# Minibinder design against a Lysobacter DUF6973 protein

The target was a DUF6973 domain-containing protein from Lysobacter.

Target sequence: MLLDPIGGGSAIQPNQPLNSRPDLGQIERDYQVETDKMIKWEPNYVGWFVKSTKMTKTEGEMLDNLQSKEGLIGVDEFKKIGKEAFSTSEKRFDTESAEDGHQDAFRHAYWNARMTKEYGEKFAKDFATAHEGTSNKSDREAMDLYNNEVGRRIATENPHASNKELADLVQAAVGNGEMIVIDRQGNLAWSDQVPVGDHGKADGQFMEEGKPRPDGETYPS

Starting binder sequence: DDDDDDAAEYLFYFMMDARGLSRELRQMLLELMDIYFDNGPNSREFRELMREFARRYEEERARRRR

Co-folded model of the target and the binder:
């Protein structure tokens, strides 16, 4: 029985070996969704009293279906999950990582974990994938889709976890390098390869002008 | 007319994506969400704060483009 830790093994566990992880280049190529049509969505029966919400056509169809099954209360409970993903991310990560960084990864994964807990993995996958059909920025899209999938996996592997326990698990996954962020060079990177707050941006705001992007474009000035 | 619609159209996305928001706007968004669920989107409190949020959001976006 090997109960004693292997020499440096325990010191390495928080940062898993890179060769045991999926290939980031393959993730960028495989985690893509076609751009969907943007619509102004209104809940049925009350549309002229309530401001419309911009979303993909597929998101709107899914919300129409949710409303038909659960009413406006069900739609509001669904929207509450988004609010709680946002508010929880603000409590657990600072604002500097909110775009393409660690907070962004947490928010996407926790949102998906919560949708999986409340509506099942199929609904969570379909809605979150439809949500990502807003633009075709290949590195950001791949990052978001992958982090969404990690969140769904955490929820399916922990079916009895409370909302707080899911948030704790998702936060631990960010710290353990299980999520993807954008590094200073504009490339996909594991969340333990980039210090919090030292991430880049897919649109090149932290990148040197003229450097290539993974999708063949260059970062702007 | 377009300014009012633009602000309301972004509420759901701010809850989901929350990209590009300043610390002050994030705090206002949290307050907006509380008012939305407590009082509804048609309340005077929600409409007034949503209008102020939209004004500051557009002002901050314009600054970042400069």
């Amino acid at each position: 029985m090997l109960l004693d830790p292997i020499g440096g093994g325990s010191a390495i566990q928080p940062n898993q070996p890179l060769n045991s992880r999926p290939d980031l280049g393959q993730i960028e190529r495989d985690y893509q969704v076609e751009t969907d049509k943007m619509i102004k969505w209104e809940p049925n029966y009350v549309g002229w009293f309530v401001k419309s919400t911009k979303m993909t056509k597929t998101e709107g169809e899914m919300l129409d279906n949710l409303q038909s099954k659960e009413g406006l209360i069900g739609v509001d409970e669904f929207k509450k999950i988004g609010k709680e993903a946002f508010s929880t991310s603000e409590k657990r990560f600072d604002t500097e990582s909110a775009e393409d960084g660690h907070q962004d990864a947490f928010r996407h994964a926790y949102w998906n974990a919560r949708m999986t807990k409340e509506y099942g993995e199929k609904f969570a996958k379909d809605f979150a994938t439809a949500h990502e059909g807003t633009s075709n920025k290949s590195d950001r899209e791949a990052m978001d889709l992958y982090n969404n999938e990690v969140g769904r996996r955490i929820a399916t592997e922990n079916p009895h976890a409370s909302n707080k326990e899911l948030a704790d698990l998702v936060q631990a996954a960010v710290g353990n390098g299980e999520m993807i962020v954008i590094d200073r060079q504009g490339n996909l990177a594991w969340s333990d390869q980039v210090p919090v707050g030292d991430h880049g941006k897919a649109d090149g705001q932290f990148m040197e002008e003229g450097k290539p992007r993974p999708d063949g474009e260059t970062y702007p000035s | 007319d377009d300014d009012d619609d633009d602000a309301a159209e972004y509420l759901f996305y701010f809850m989901m994506d929350a990209r590009g928001l300043s610390r002050e706007l994030r705090q206002m968004l949290l307050e907006l969400m509380d008012i939305y669920f407590d009082n509804g989107p048609n309340s005077r409190e929600f409409r007034e704060l949503m209008r102020e949020f939209a004004r500051r959001y557009e002002e901050e976006r314009a600054r970042r483009r400069r």

All structures and binding outcomes described here came from computation, and none was measured in an experiment.

Trial 1. The replacement D17E left computed binding about the same. It lengthened an acidic side chain in the binder's first helix by one carbon. Neither version could be placed reliably on the target, so there were no contacts to compare. The starting design remained the incumbent, the best so far.

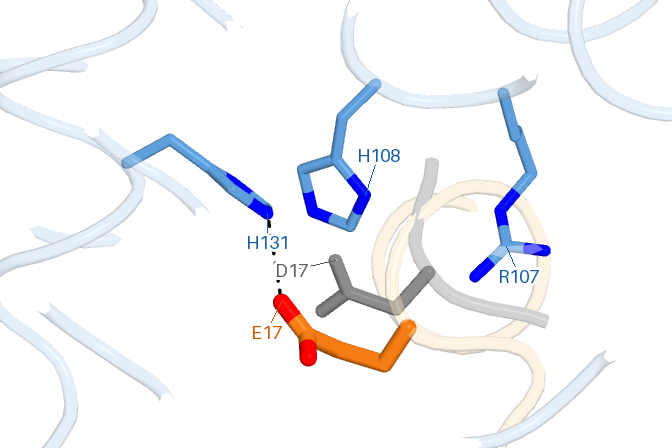
D17E near target Arg107, His108 and His131, with the old side chain gray, the new one orange and target residues blue. Here and below, any dashes link polar atoms that lie close in one sampled model; a bond that most other predictions lack is treated as absent in the text.

Trial 2. With M16F/D17F/L21V, predicted affinity fell. Two aromatic rings entered the first helix, and a smaller branched residue entered the following loop. The binding position remained uncertain, so contacts could not explain the decline. The set was dropped.

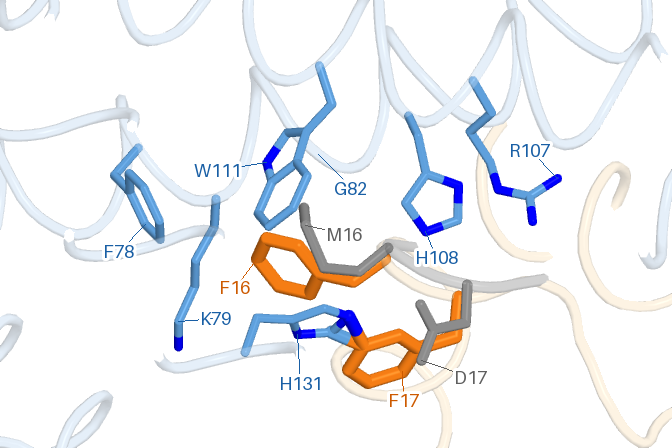
M16F/D17F with target Phe78, Lys79, Gly82, Arg107, His108, Trp111 and His131.

Trial 3. E9A/M15F/M33L was predicted to be damaging. It removed a charge from the first helix and exchanged flexible methionines in the first and second helices for other hydrophobic residues. Again no dependable placement emerged to explain the result, and the starting design stayed.

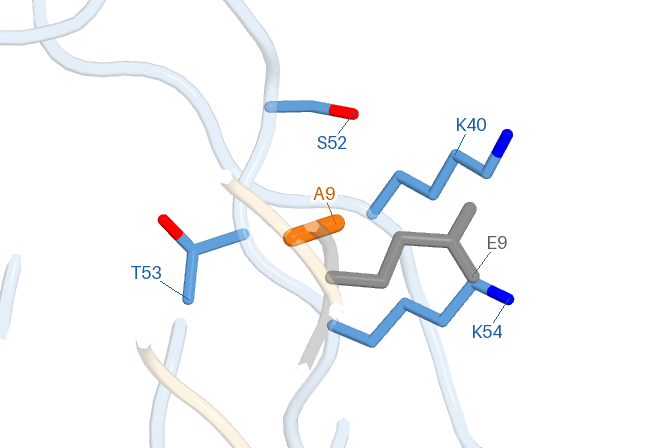
E9A with target Lys40, Ser52, Thr53 and Lys54.

Trial 4. E9F/Y13R sent computed binding sharply up. The binder now had a defined placement, with both new first-helix residues at the interface. Phe9 lay against target Met55, Leu63, Val75, Phe78 and Lys79, a largely hydrophobic patch. Arg13 formed a salt bridge with target Glu59, hydrogen-bonded to the backbone of Lys54 and rested against His131. Nonpolar burial and charge pairing both plausibly helped, though this trial could not separate them. This design became the incumbent.

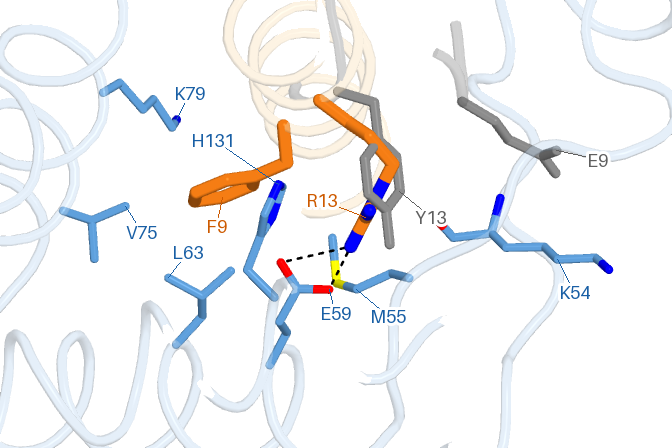
E9F/Y13R, with the old binder laid onto the new pose, among target Lys54, Met55, Glu59, Leu63, Val75, Lys79 and His131.

Trial 5. After R13F/M15F, predicted affinity fell steeply, and the binder no longer had a credible placement. Phenylalanine could not reproduce Arg13's salt bridge to target Glu59. Its rigid ring may also have fitted poorly where Met15 had leaned on target Lys83 and Phe86. Either replacement could have been responsible, and neither was kept.

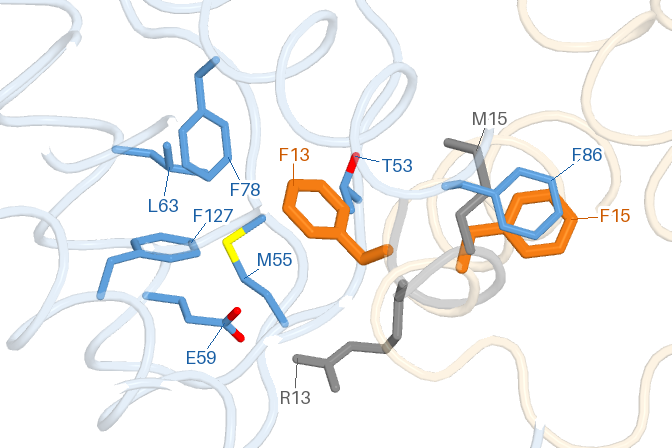
R13F/M15F with target Thr53, Met55, Glu59, Leu63, Phe78, Phe86 and Phe127.

Trial 6. Computed binding went down with Y10S/R13P. Tyr10 had covered target Trp41, Val50 and Thr53, whereas serine only grazed Thr53. Pro13 touched that same threonine but lost arginine's salt bridge and hydrogen bond, and the binder shifted. Lost contacts and proline's tendency to disrupt helices were both possible causes. The incumbent stood.

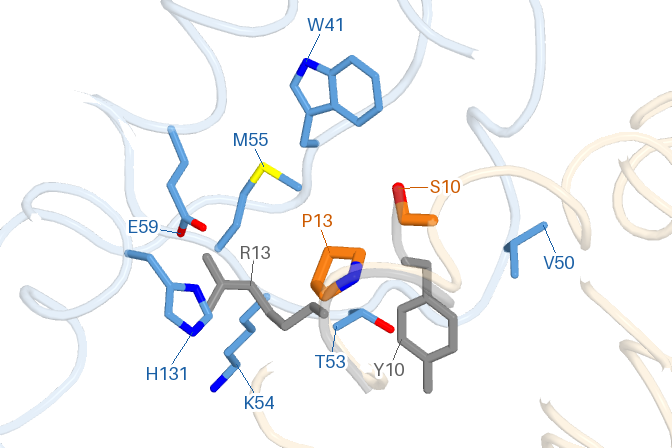
Y10S/R13P with target Trp41, Val50, Thr53, Lys54, Met55, Glu59 and His131.

Trial 7. D6S/L30Y/F53M was predicted to be severely damaging. Asp6, in the binder's opening loop, had hydrogen-bonded to target Trp41, and Leu30 in the second helix had sat against target Phe86 and Ser87. Phe53 in the third helix had made no consistent target contact. The variant could not be positioned with confidence. Crowding by Tyr30 was one possible cause among several, and the set was discarded.

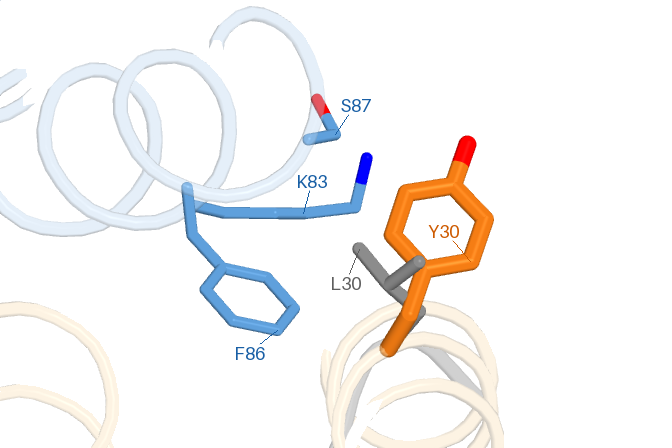
L30Y with target Lys83, Phe86 and Ser87.

Trial 8. D3L/F9D was predicted to be tolerated, with no clear change in binding. Leu3 gave up a loop hydrogen bond to target Asn44. As the binder shifted, Asp9 traded phenylalanine's hydrophobic patch for a salt bridge with target Lys40, a hydrogen bond to Ser52 and a backbone pairing with Lys54. Position 9 thus appeared to have both polar and nonpolar options, which suggested that Arg13 was the less dispensable part of trial 4. The incumbent was retained.

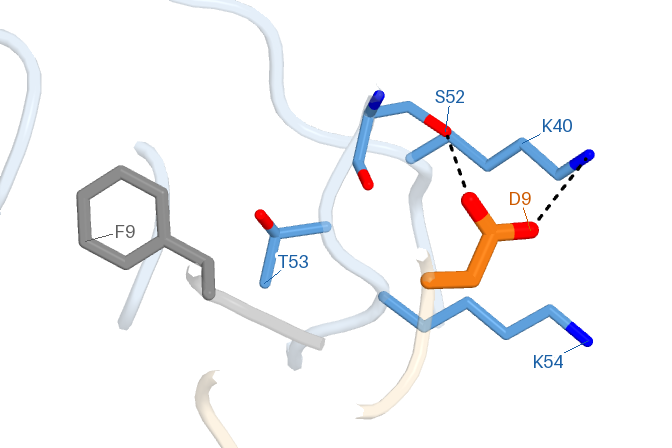
F9D, with the old binder laid onto the new pose, beside target Lys40, Ser52, Thr53 and Lys54.

Trial 9. Predicted affinity rose with M16I. Met16 had rested on target Arg107 and Trp111. Isoleucine kept a backbone hydrogen bond to Arg107 and nestled among Gly82, His108, Trp111 and His131, suggesting that its compact, branched shape filled this pocket better. The binder also moved: Phe9 left target Leu63 and paired its backbone with Lys54, while Arg13 gained a hydrogen bond to the backbone of target His131. M16I was carried forward.

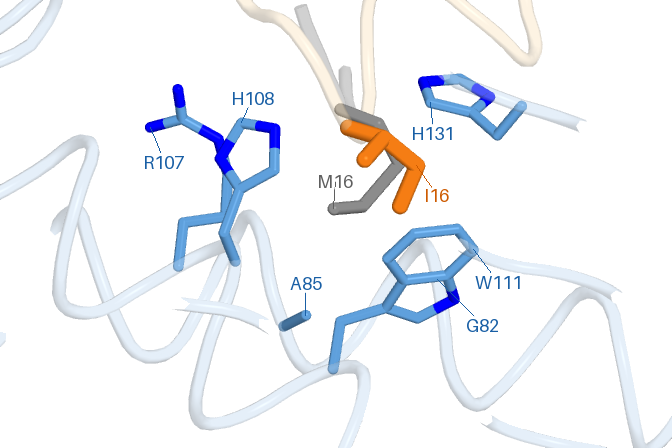
M16I with target Gly82, Ala85, Arg107, His108, Trp111 and His131.

Trial 10. I16V brought computed binding down. Valine, one carbon smaller, still met target Trp111 and His131 but no longer reached Gly82 or His108. The binder's Gly20 also lost its backbone hydrogen bond to target Glu99. Branching alone was apparently insufficient without isoleucine's extra reach, and Ile16 stayed.

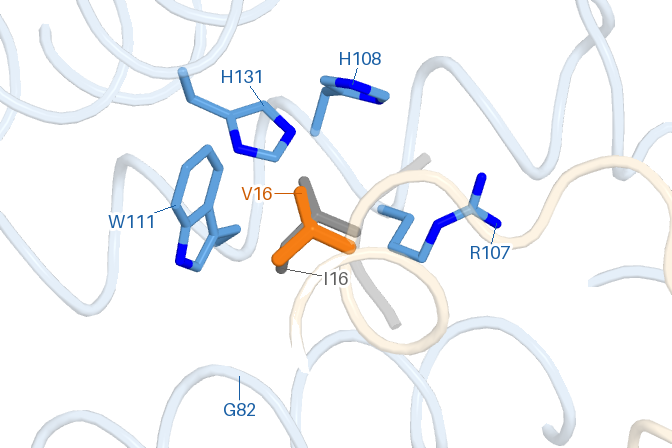
I16V with target Gly82, Arg107, His108, Trp111 and His131.

Trial 11. A18G made no clear difference to predicted affinity. Ala18, in the loop after the first helix, had touched target Phe86. With glycine the binder shifted, and the residue only brushed target Ala98, Glu99 and Arg107. The methyl group seemed to contribute little, and the incumbent was unchanged.

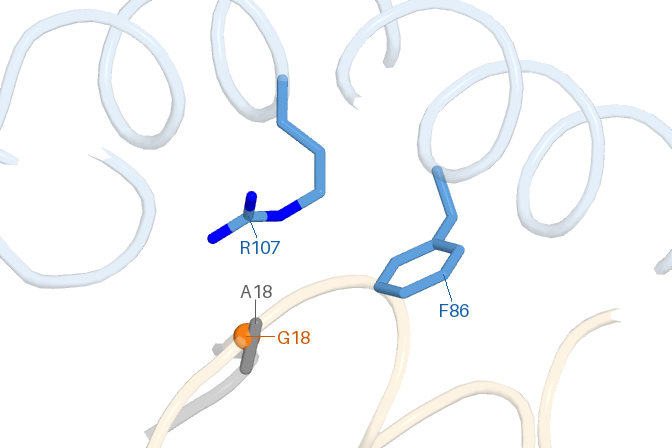
A18G with target Phe86 and Arg107.

Trial 12. M15D drove computed binding far down. Met15 had lain along target Lys83, and with aspartate the binder lost any well-defined placement. A nearby lysine was evidently not enough to make an acid welcome. The site probably needed a long nonpolar chain against the hydrocarbon part of that lysine, so methionine was kept.

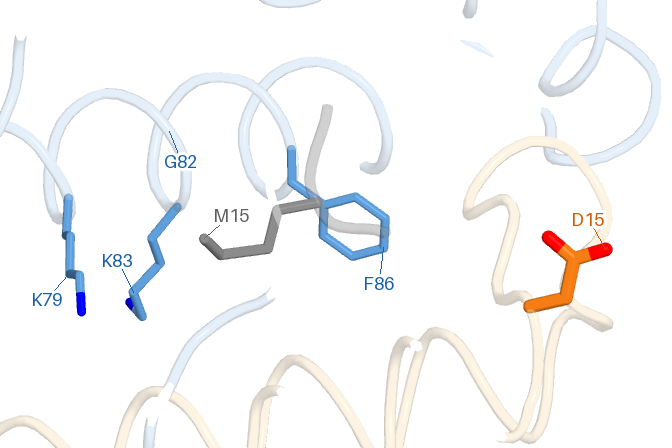
M15D, with the variant laid onto the earlier design's pose, beside target Lys79, Gly82, Lys83 and Phe86.

Trial 13. F37I was predicted to be damaging. In the second helix, Phe37 had spread across target Asp76, Lys79, Lys80 and Lys83, but isoleucine reached only Lys83. The binder shifted, and although Met15 gained contact with target Phe86, Ile16 lost target Gly82. A broad ring likely covered the lysine stems better than a branched chain could. Phe37 remained.

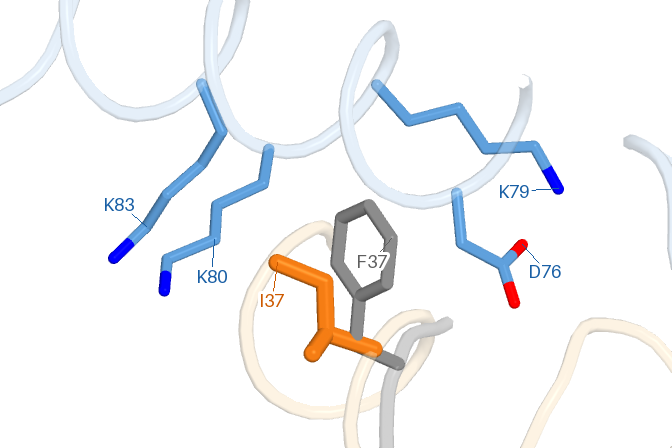
F37I with target Asp76, Lys79, Lys80 and Lys83.

Trial 14. With D17A/R23K/F37R, predicted affinity fell heavily. Asp17 had hydrogen-bonded to target His131, despite lying near the like charges of Glu132 and Asp144, and Arg23 in the second helix had hydrogen-bonded to target Thr95. Arg37 introduced a positive charge where phenylalanine had faced three target lysines. Repulsion there or lost hydrogen bonds could have contributed, but the variant gave no trustworthy placement to settle the question. It was set aside.

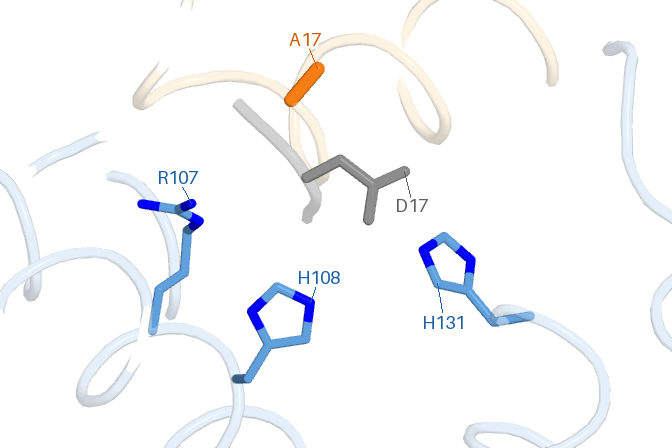
D17A, with the variant laid onto the earlier design's pose, beside target Arg107, His108 and His131.

Trial 15. F12W/A18G/F46Y was predicted to be advantageous. Trp12 in the first helix kept phenylalanine's contacts with target Phe78 and Phe127, added Met55 and Lys79, and hydrogen-bonded to Glu59, as an indole can and a phenyl ring cannot. Tyr46 in the third helix met target Phe49, where Phe46 had had no lasting target contact. Gly18 made only glancing contacts and had been neutral alone, so the aromatic replacements were the likelier contributors, although neither was isolated. All three entered the incumbent.

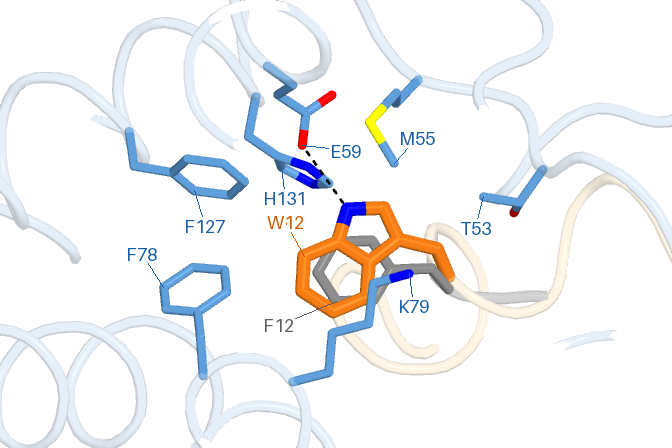
F12W with target Thr53, Met55, Glu59, Phe78, Lys79, Phe127 and His131.

Trial 16. Computed binding went down sharply with M15I/L21I/L29M. Met15 had spanned target Gly82, Lys83 and Phe86, while isoleucine touched only Gly82. Ile21 lost a faint contact with target Glu99, and Met29 stayed against target Phe86 as leucine had. The binder's Phe9 lost target Lys40, Lys51 and Ser52, and new salt bridges from binder Asp4, Asp5 and Asp6 did not compensate. Reduced reach at position 15 was a plausible but unisolated cause. The set was not adopted.

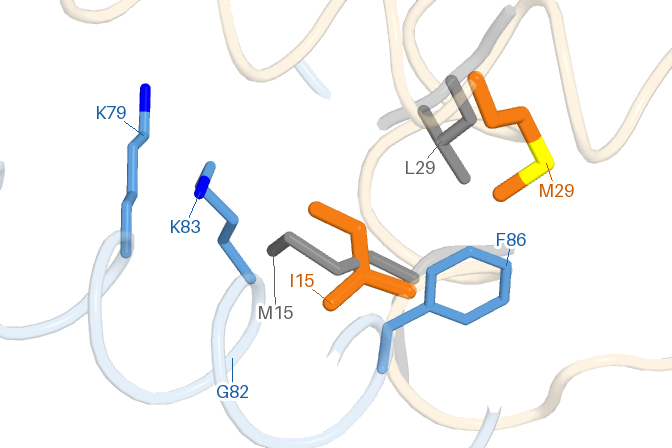
M15I/L29M with target Lys79, Gly82, Lys83 and Phe86.

The best design overall came from trial 15 and carried E9F/F12W/Y13R/M16I/A18G/F46Y. Its predicted binding was far stronger than that of the start, and its interface was modelled with confidence.

Final binder sequence: DDDDDDAAFYLWRFMIDGRGLSRELRQMLLELMDIYFDNGPNSREYRELMREFARRYEEERARRRR

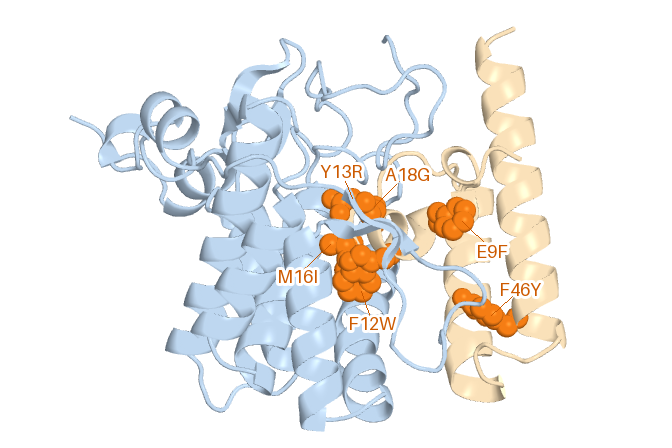
The whole final complex, with the target pale blue, the binder pale orange and side chains that differ from the start as orange spheres.

The predictions favored an interface centered on the binder's first helix. The preferred design had a large aromatic hydrogen-bond donor at position 12 and arginine at 13, both engaging target Glu59. It had a long, flexible nonpolar chain at 15, across target Gly82, Lys83 and Phe86, and isoleucine rather than methionine or valine at 16, beside target Trp111 and His131. Positions 9 and 18 appeared more permissive.

In the second helix, the predictions favored phenylalanine at 37 against the target's lysines, with Leu29 and Leu30 lying against target Phe86. Salt bridges surrounded this core in the model, including binder Arg19 with target Asp100, Asp104 and Asp144, binder Arg26 with target Glu90, and binder Asp34 with target Lys83, though these were never varied.

The clearest things to avoid, according to the predictions, were an acid at 15, valine at 16 and isoleucine at 37. Removing Arg13, placing a ring or branched chain at 15, and putting a positive charge at 37 also accompanied weaker computed binding, but only in combination with other replacements.